The target is the sigma 54 modulation protein YhbH: MQIQFNTDSHINGHQQLEKDVENQLLKALGRFDEHITRLEIHLGDENSHKSGQKDKRCLLEARLKNYQPIAVSDHAPSIQQAVTGAIDKLKRMLDGTLQRLGEIKK

The starting binder is a nanobody (VHH): EVQLVESGGGLVQPGRSLTLSCAASGFTIYNAELGWYRQAPGKQRELVAAIEYDLIEYADSVKGRFTISRDNAKNSIYLQMNSLRPEDTALYYCAAFEHRRFKDYWGQGTQVTVSS

Modelled complex:
Amino acid sequence: MQIQFNTDSHINGHQQLEKDVENQLLKALGRFDEHITRLEIHLGDENSHKSGQKDKRCLLEARLKNYQPIAVSDHAPSIQQAVTGAIDKLKRMLDGTLQRLGEIKK
Amino acid sequence: EVQLVESGGGLVQPGRSLTLSCAASGFTIYNAELGWYRQAPGKQRELVAAIEYDLIEYADSVKGRFTISRDNAKNSIYLQMNSLRPEDTALYYCAAFEHRRFKDYWGQGTQVTVSS
């Protein structure tokens, strides 16, 4: 799968963060590699949001072979938590969708 | 313009059923997290049921009685409410979170009243 980053410019440690997240994505989503053609990840910080202490965000968009893209997101106090939460959600969505379509084992 | 329009509320006796509908316009529901929330007088708004792709979640108080469903062709979600109880009386809202915009949308609500 091909991985593309769109990280908010005011997130510190941008290059090292993206390298760490790329390794996490490859490890976590490797079993879906034959189904995912492109994975886009958007990392950001909510501007002055009033929804509490969860101000970091991660959006994952998985482009699949012969299916509509799947987009999921999470908010958390840290980028690492937001990434982990979005990954866990994407895995659950991919498992459910691909299994229903007969593309992977249950 | 994004709109969520609820329908199907009403007055029913305990033990009966209702089906709520929520029609979405201005965005496609396929890539959104959608759900039903309710607020009874004097209480905080609470999640009832949510659906996102194949992930479905229910509040513990409605598990086994309520079923959320989605029809992508009609751009709509539904809430089948069975075995209604007086404590299910509330204003029921449809809500959506669109991942790509990081934006929440809310309907105006439909009233469900369960009483003898």
């Amino acid at each position: 799968m091909q991985i593309q980053f769109n990280t908010d410019s005011h997130i510190n440690g941008h290059q090292q963060l993206e390298k760490d997240v790329e390794n996490q994505l490859l490890k976590a989503l490797g079993r879906f590699d034959e189904h995912i053609t492109r994975l886009e990840i958007h990392l950001g910080d909510e501007n002055s949001h009033k929804s509490g202490q969860k101000d970091k965000r991660c959006l994952l968009e998985a482009r699949l072979k012969n299916y509509q893209p799947i987009a999921v997101s999470d908010h958390a106090p840290s980028i690492q938590q937001a990434v982990t939460g979005a990954i866990d959600k994407l895995k659950r969505m991919l498992d459910g969708t691909l299994q229903r379509l007969g593309e992977i084992k249950k | 313009e994004v709109q969520l329009v609820e329908s199907g509320g009403g007055l029913v006796q305990p033990g009966r059923s209702l089906t709520l509908s929520c029609a979405a316009s201005g965005f496609t529901i396929y890539n959104a997290e959608l759900g039903w929330y309710r607020q009874a007088p004097g209480k905080q708004r609470e999640l009832v049921a949510a659906i996102e792709y194949d992930l479905i979640e229910y509040a513990d108080s409605v598990k086994g009685r309520f079923t959320i469903s989605r029809d992508n062709a009609k751009n709509s979600i539904y809430l089948q409410m069975n075995s209604l109880r007086p404590e299910d009386t509330a204003l029921y809202y449809c809500a959506a979170f669109e991942h790509r915009r990081f934006k929440d949308y809310w309907g105006q609500g439909t009233q469900v009243t369960v009483s003898s």

The site spans target strands carrying R57, L59 and A71 to H75, a helix carrying K89, R92 and M93, and nearby loops. Every structure and outcome here is a model's plausible estimate, not a measurement. Numbering is sequential along each chain rather than by an antibody scheme, and residues belong to the binder unless labelled as the target's.

## Design 1: F97L

F97L, in CDR3, underperforms the starting design in silico. Phenylalanine rests against target H75, whereas the leucine variant cannot be placed confidently. A broad aromatic face may suit this strand surface better than a smaller, branched side chain.

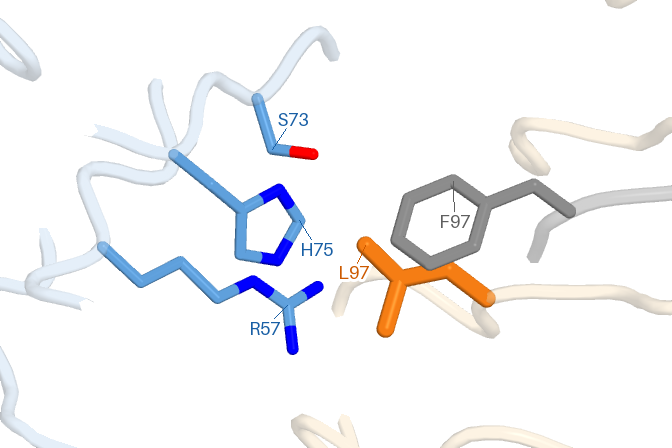
F97L, with the old side chain gray, the new one orange, and target R57, S73 and H75 blue. In every panel, a dashed line is a polar contact in that particular model; the text follows the consensus of the predictions, so the two can differ.

## Design 2: Y30T and H99Y

Y30T in CDR1 with H99Y in CDR3 is predicted to be tolerated, but brings no gain and is not kept. Position 30 lets go of target Q68. The pose shifts, and position 99 trades hydrogen bonds with target S73 for one to the backbone of target A71. Gains and losses may cancel.

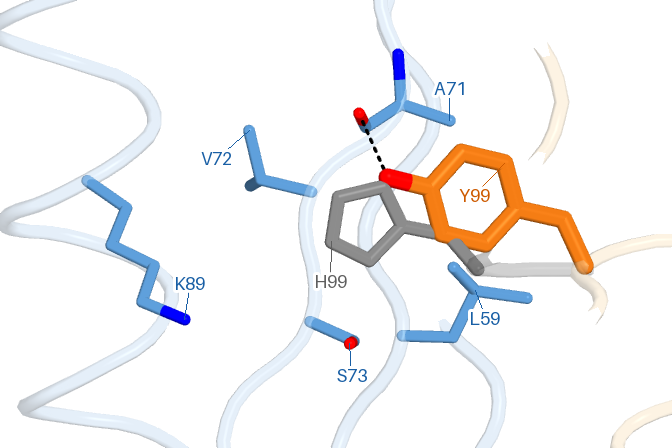
H99Y beside target L59, A71, V72, S73 and K89.

## Design 3: Y30R

Y30R is expected to reduce affinity and is dropped. Tyrosine lies against target Q68, but with a flexible, charged arginine there is no reliable pose, so the cause remains unclear.

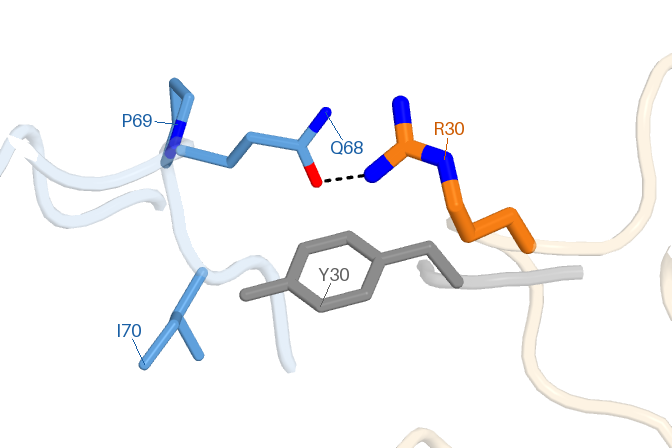
Y30R near target Q68, P69 and I70.

## Design 4: E52Q

In CDR2, E52Q is predicted to be damaging. Glutamate forms a salt bridge with target K89 and touches target M93, while glutamine leaves the pose uncertain. The two are similar in size, which suggests that the charge matters.

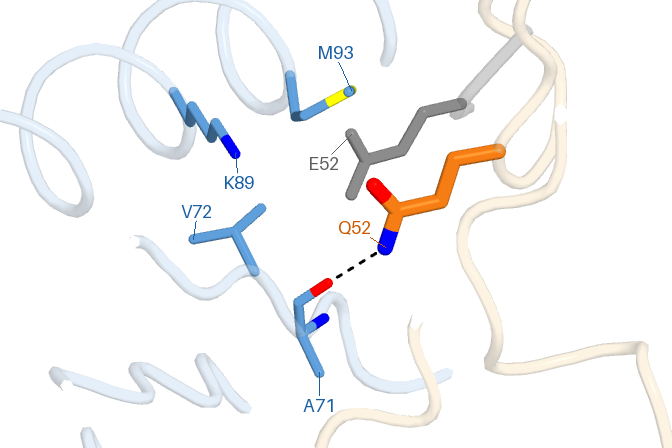
E52Q among target A71, V72, K89 and M93.

## Design 5: H99K

H99K outperforms the start in silico and becomes the best design so far. Histidine's hydrogen bonds to target S73 give way to one between lysine and the backbone of target A71, with new packing on target L59. As the pose shifts, E33 bonds to target S73 and D54 releases target T97. Lysine's long hydrocarbon stem and polar tip may suit this mix of greasy side chains and exposed backbone.

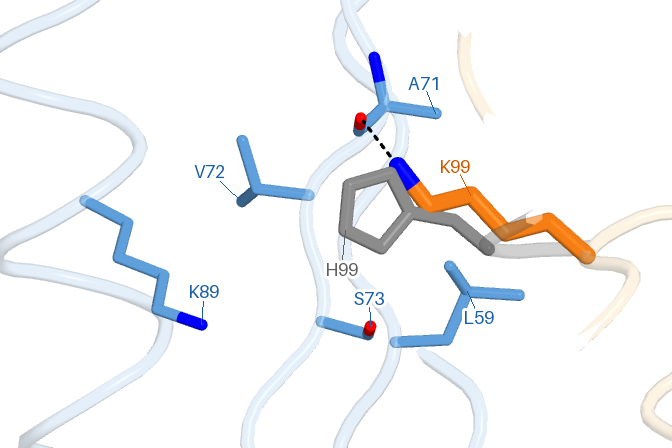
H99K beside target L59, A71, V72, S73 and K89.

## Design 6: K99F and D104Y

Together, the CDR3 mutations K99F and D104Y are predicted to be severely damaging. They remove the groups that bond to the backbone of target A71 and pair with target R57, and the model finds no convincing pose. This design alone cannot divide the blame.

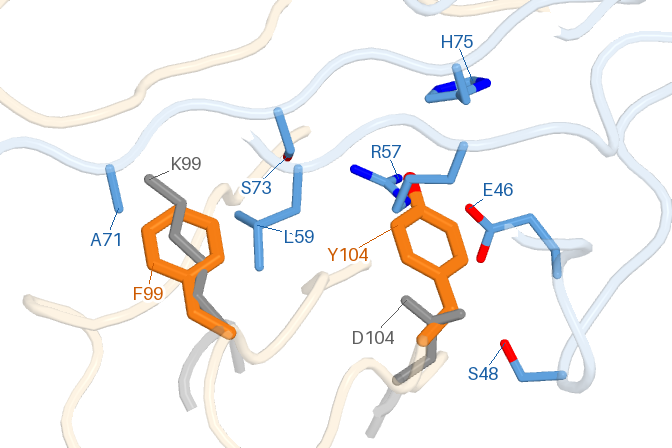
K99F and D104Y with target E46, R57, L59 and A71.

## Design 7: D104Y

D104Y alone underperforms the best design so far in silico. Aspartate's salt bridge with target R57 becomes mere packing, and Y37 loses touch with target K50. The setback is smaller than the pair's, implying that K99F adds harm.

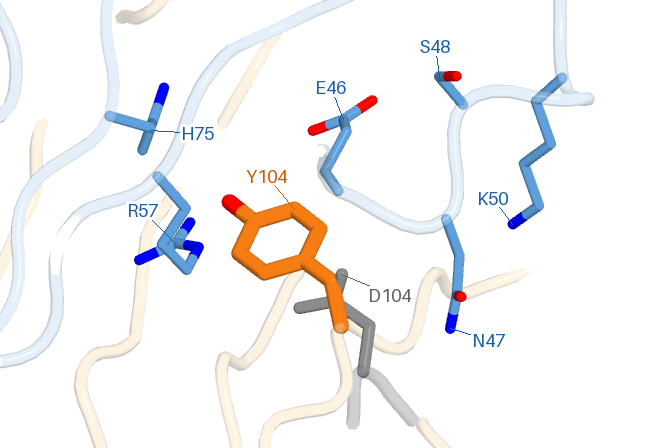
D104Y near target E46, N47, K50 and R57.

## Design 8: E57D

E57D, in CDR2, is expected to enhance affinity and is carried forward with H99K. Glutamate has no lasting partner, but aspartate forms a salt bridge with target R92. Framework residue Y37 also gains a hydrogen bond to target H75. The shorter side chain probably holds the same charge in a more useful place.

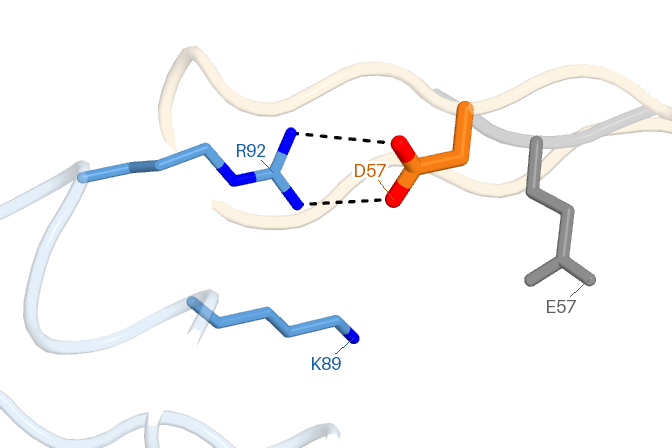
E57D with target K89 and R92.

## Design 9: K99Y

K99Y is predicted to be damaging, so lysine stays. Tyrosine still lies against target L59 and A71 but loses the backbone hydrogen bond, and E33 and Y37 lose their bonds to target S73 and H75. Packing alone seems a poor substitute for these polar links.

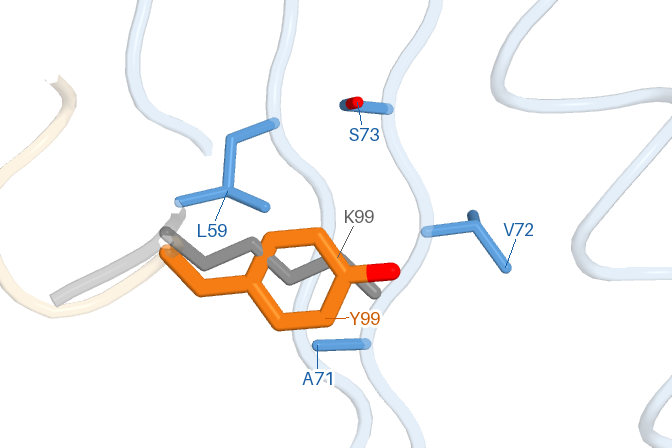
K99Y beside target L59, A71, V72 and S73.

## Design 10: F102T

A large drop in affinity is expected from F102T in CDR3. Phenylalanine covers target H42, G44, R57 and L59, and with threonine the complex cannot be modelled confidently. A small polar side chain presumably cannot fill the room over the target's glycine.

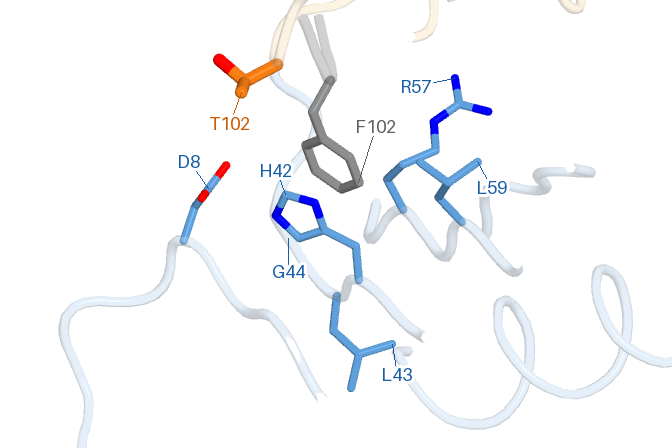
F102T laid onto the earlier pose, with target H42, G44, R57 and L59.

## Design 11: K99F and D104Y

With D57 now present, K99F plus D104Y again underperforms badly in silico. The hydrogen bond donor for target A71 and the acidic partner for target R57 are gone, and no dependable pose emerges. E57D apparently cannot compensate.

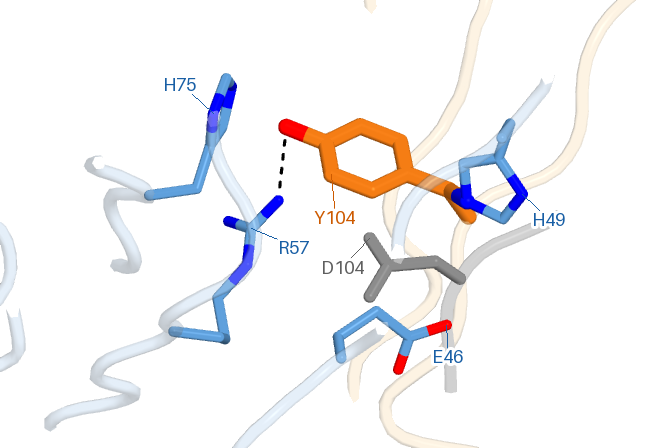
D104Y near target E46, H49, R57 and H75.

## Design 12: Y53N and K99H

Y53N in CDR2 with K99H roughly matches the best design so far in silico and is not adopted. Asparagine preserves tyrosine's hydrogen bond to the backbone of target A71 and its packing on target M93. Histidine keeps lysine's packing but not its backbone bond. Both mutations could be neutral, or one could mask the other.

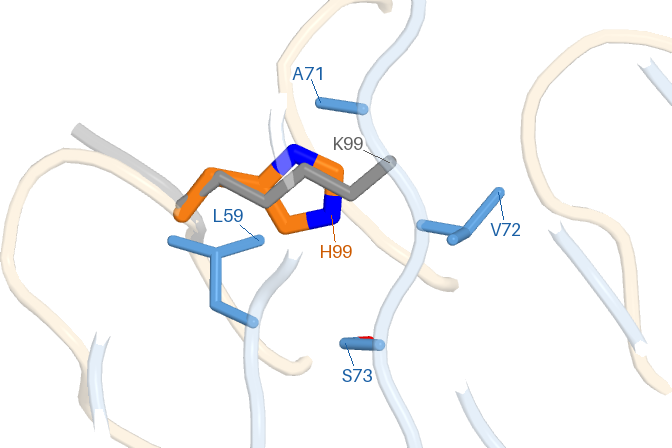
K99H beside target L59, A71, V72 and S73.

## Design 13: Y53M

Y53M is expected to reduce affinity. Methionine still meets target M93, but its side chain cannot donate a hydrogen bond to the backbone of target A71, a likely reason for the decline. Y37 also parts from target H75.

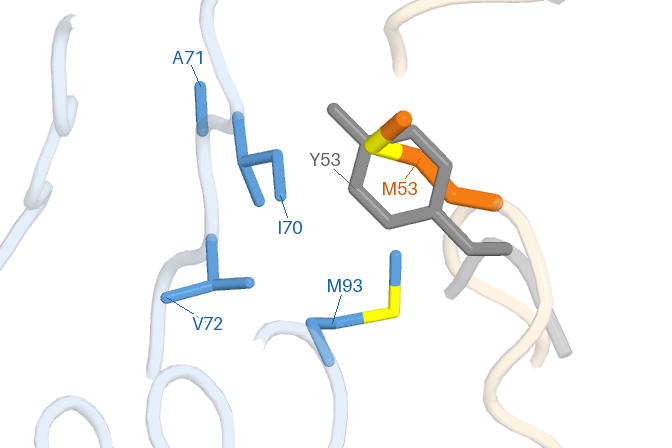
Y53M among target I70, A71, V72 and M93.

## Design 14: D104T

D104T is predicted to be advantageous and joins the best design so far. Aspartate pairs with target R57 but sits near the like charge of target E46. Threonine hydrogen-bonds to both, and its backbone bonds to target N47. A small, neutral side chain plausibly relieves the repulsion while making polar contacts that bulky tyrosine misses.

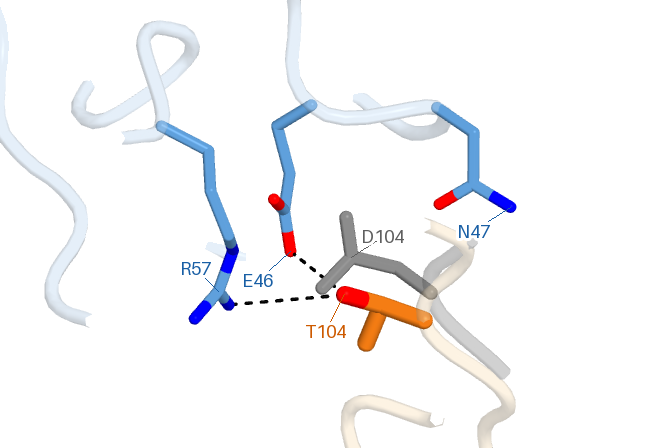
D104T with target E46, N47 and R57.

## Design 15: Y53N and D54E

The CDR2 pair Y53N and D54E outperforms the best design so far in silico, and both are kept. Asparagine retains the bond to the backbone of target A71, while the longer glutamate settles against target M93, which aspartate only grazes. That reach may help, though neither mutation is tested alone.

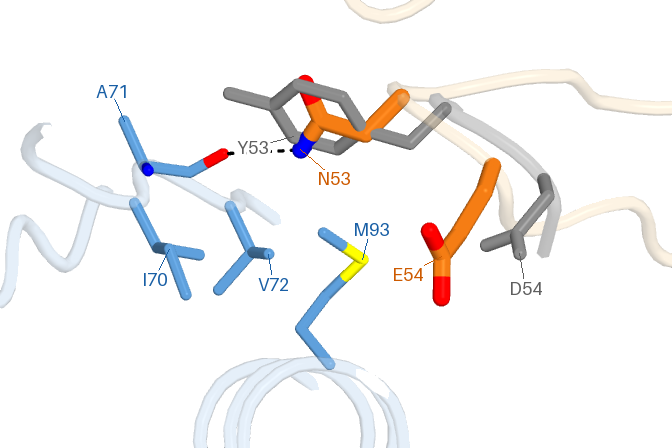
Y53N and D54E among target I70, A71, V72 and M93.

## Design 16: K99L

K99L is expected to reduce affinity sharply. Leucine makes only glancing contact with target L59 and A71 and loses lysine's backbone hydrogen bond. It appears to lack both the length and the polar tip.

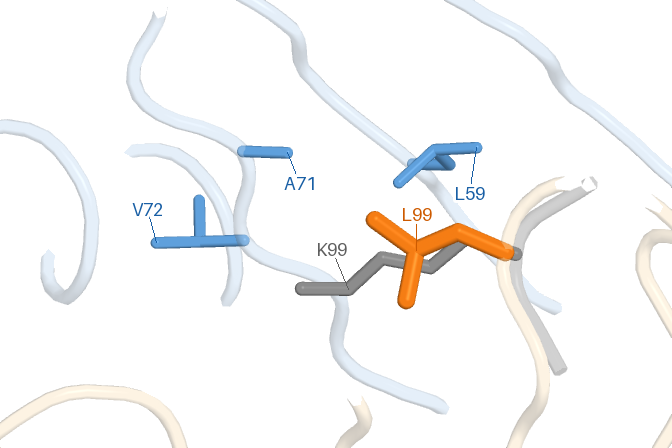
K99L beside target L59, A71 and V72.

## Design 17: N53K

N53K underperforms in silico, so asparagine remains. Lysine keeps the contact with target M93, but E54 loses its own, and the bond to the backbone of target A71 disappears. Since lysine can also donate hydrogen bonds, the donor's placement probably matters.

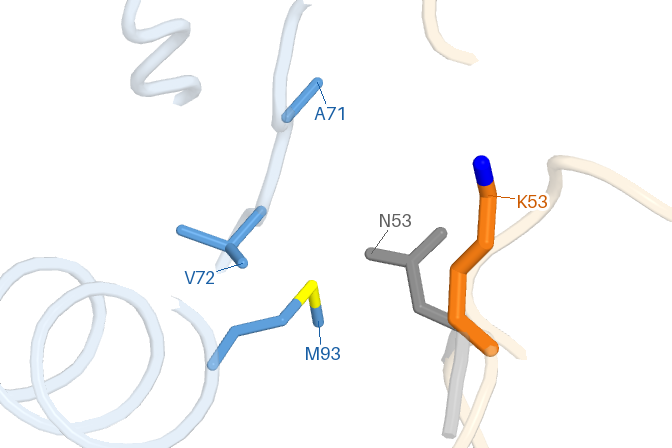
N53K near target A71, V72 and M93.

## Design 18: E52Q

On this later background, E52Q is again predicted to be damaging. Glutamine keeps the contacts with target V72 and S73 and even adds a hydrogen bond, but the salt bridge to target K89 goes, and K99 comes away from target A71. The extra bond seemingly cannot replace the charge.

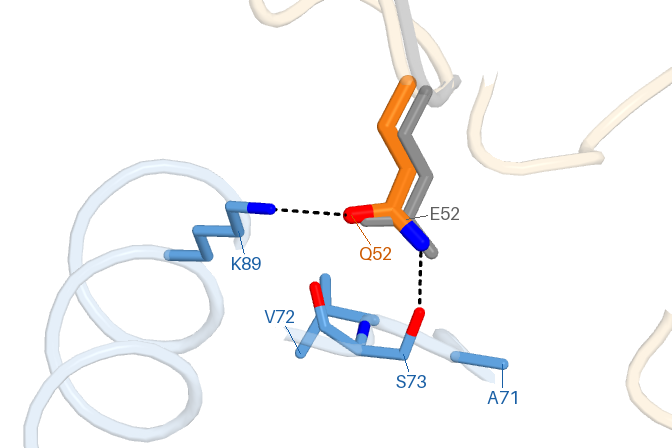
E52Q with target A71, V72, S73 and K89.

## What this target wants

The best design overall carries Y53N, D54E, E57D, H99K and D104T, and far outperforms the start in silico, with a confidently modelled interface.

Its sequence is: EVQLVESGGGLVQPGRSLTLSCAASGFTIYNAELGWYRQAPGKQRELVAAIENELIDYADSVKGRFTISRDNAKNSIYLQMNSLRPEDTALYYCAAFEKRRFKTYWGQGTQVTVSS

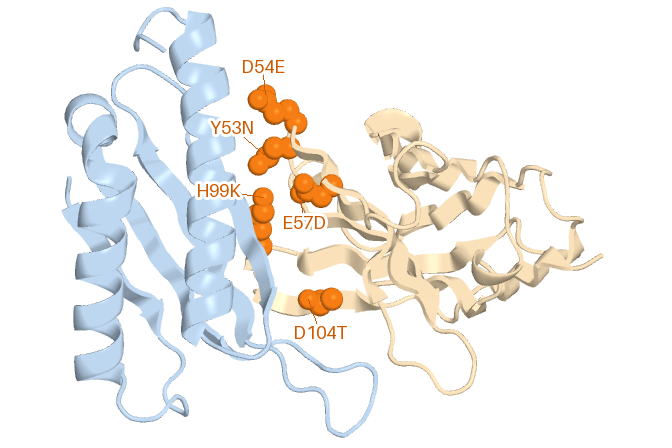
The final complex, with the target pale blue, the binder pale orange and the mutated side chains as orange spheres.

The predictions favor acidic partners for the target's basic residues: E52 for target K89 and the short D57 for target R92. E33, never varied, also pairs with target R57 and K89. Where target E46 adjoins target R57, they prefer a small, neutral, polar residue, T104.

Along the strands, they favor side chains that hydrogen-bond to the backbone of target A71, with lysine at 99 and asparagine or tyrosine at 53. Phenylalanines at 97 and especially 102 supply packing, while E54 and L55 lean on the helix at target M93.

The predictions argue against shrinking either phenylalanine, neutralizing E52, or placing arginine at 30, methionine or lysine at 53, or tyrosine at 104. They also disfavor exchanging K99 for tyrosine or, above all, a purely hydrophobic side chain.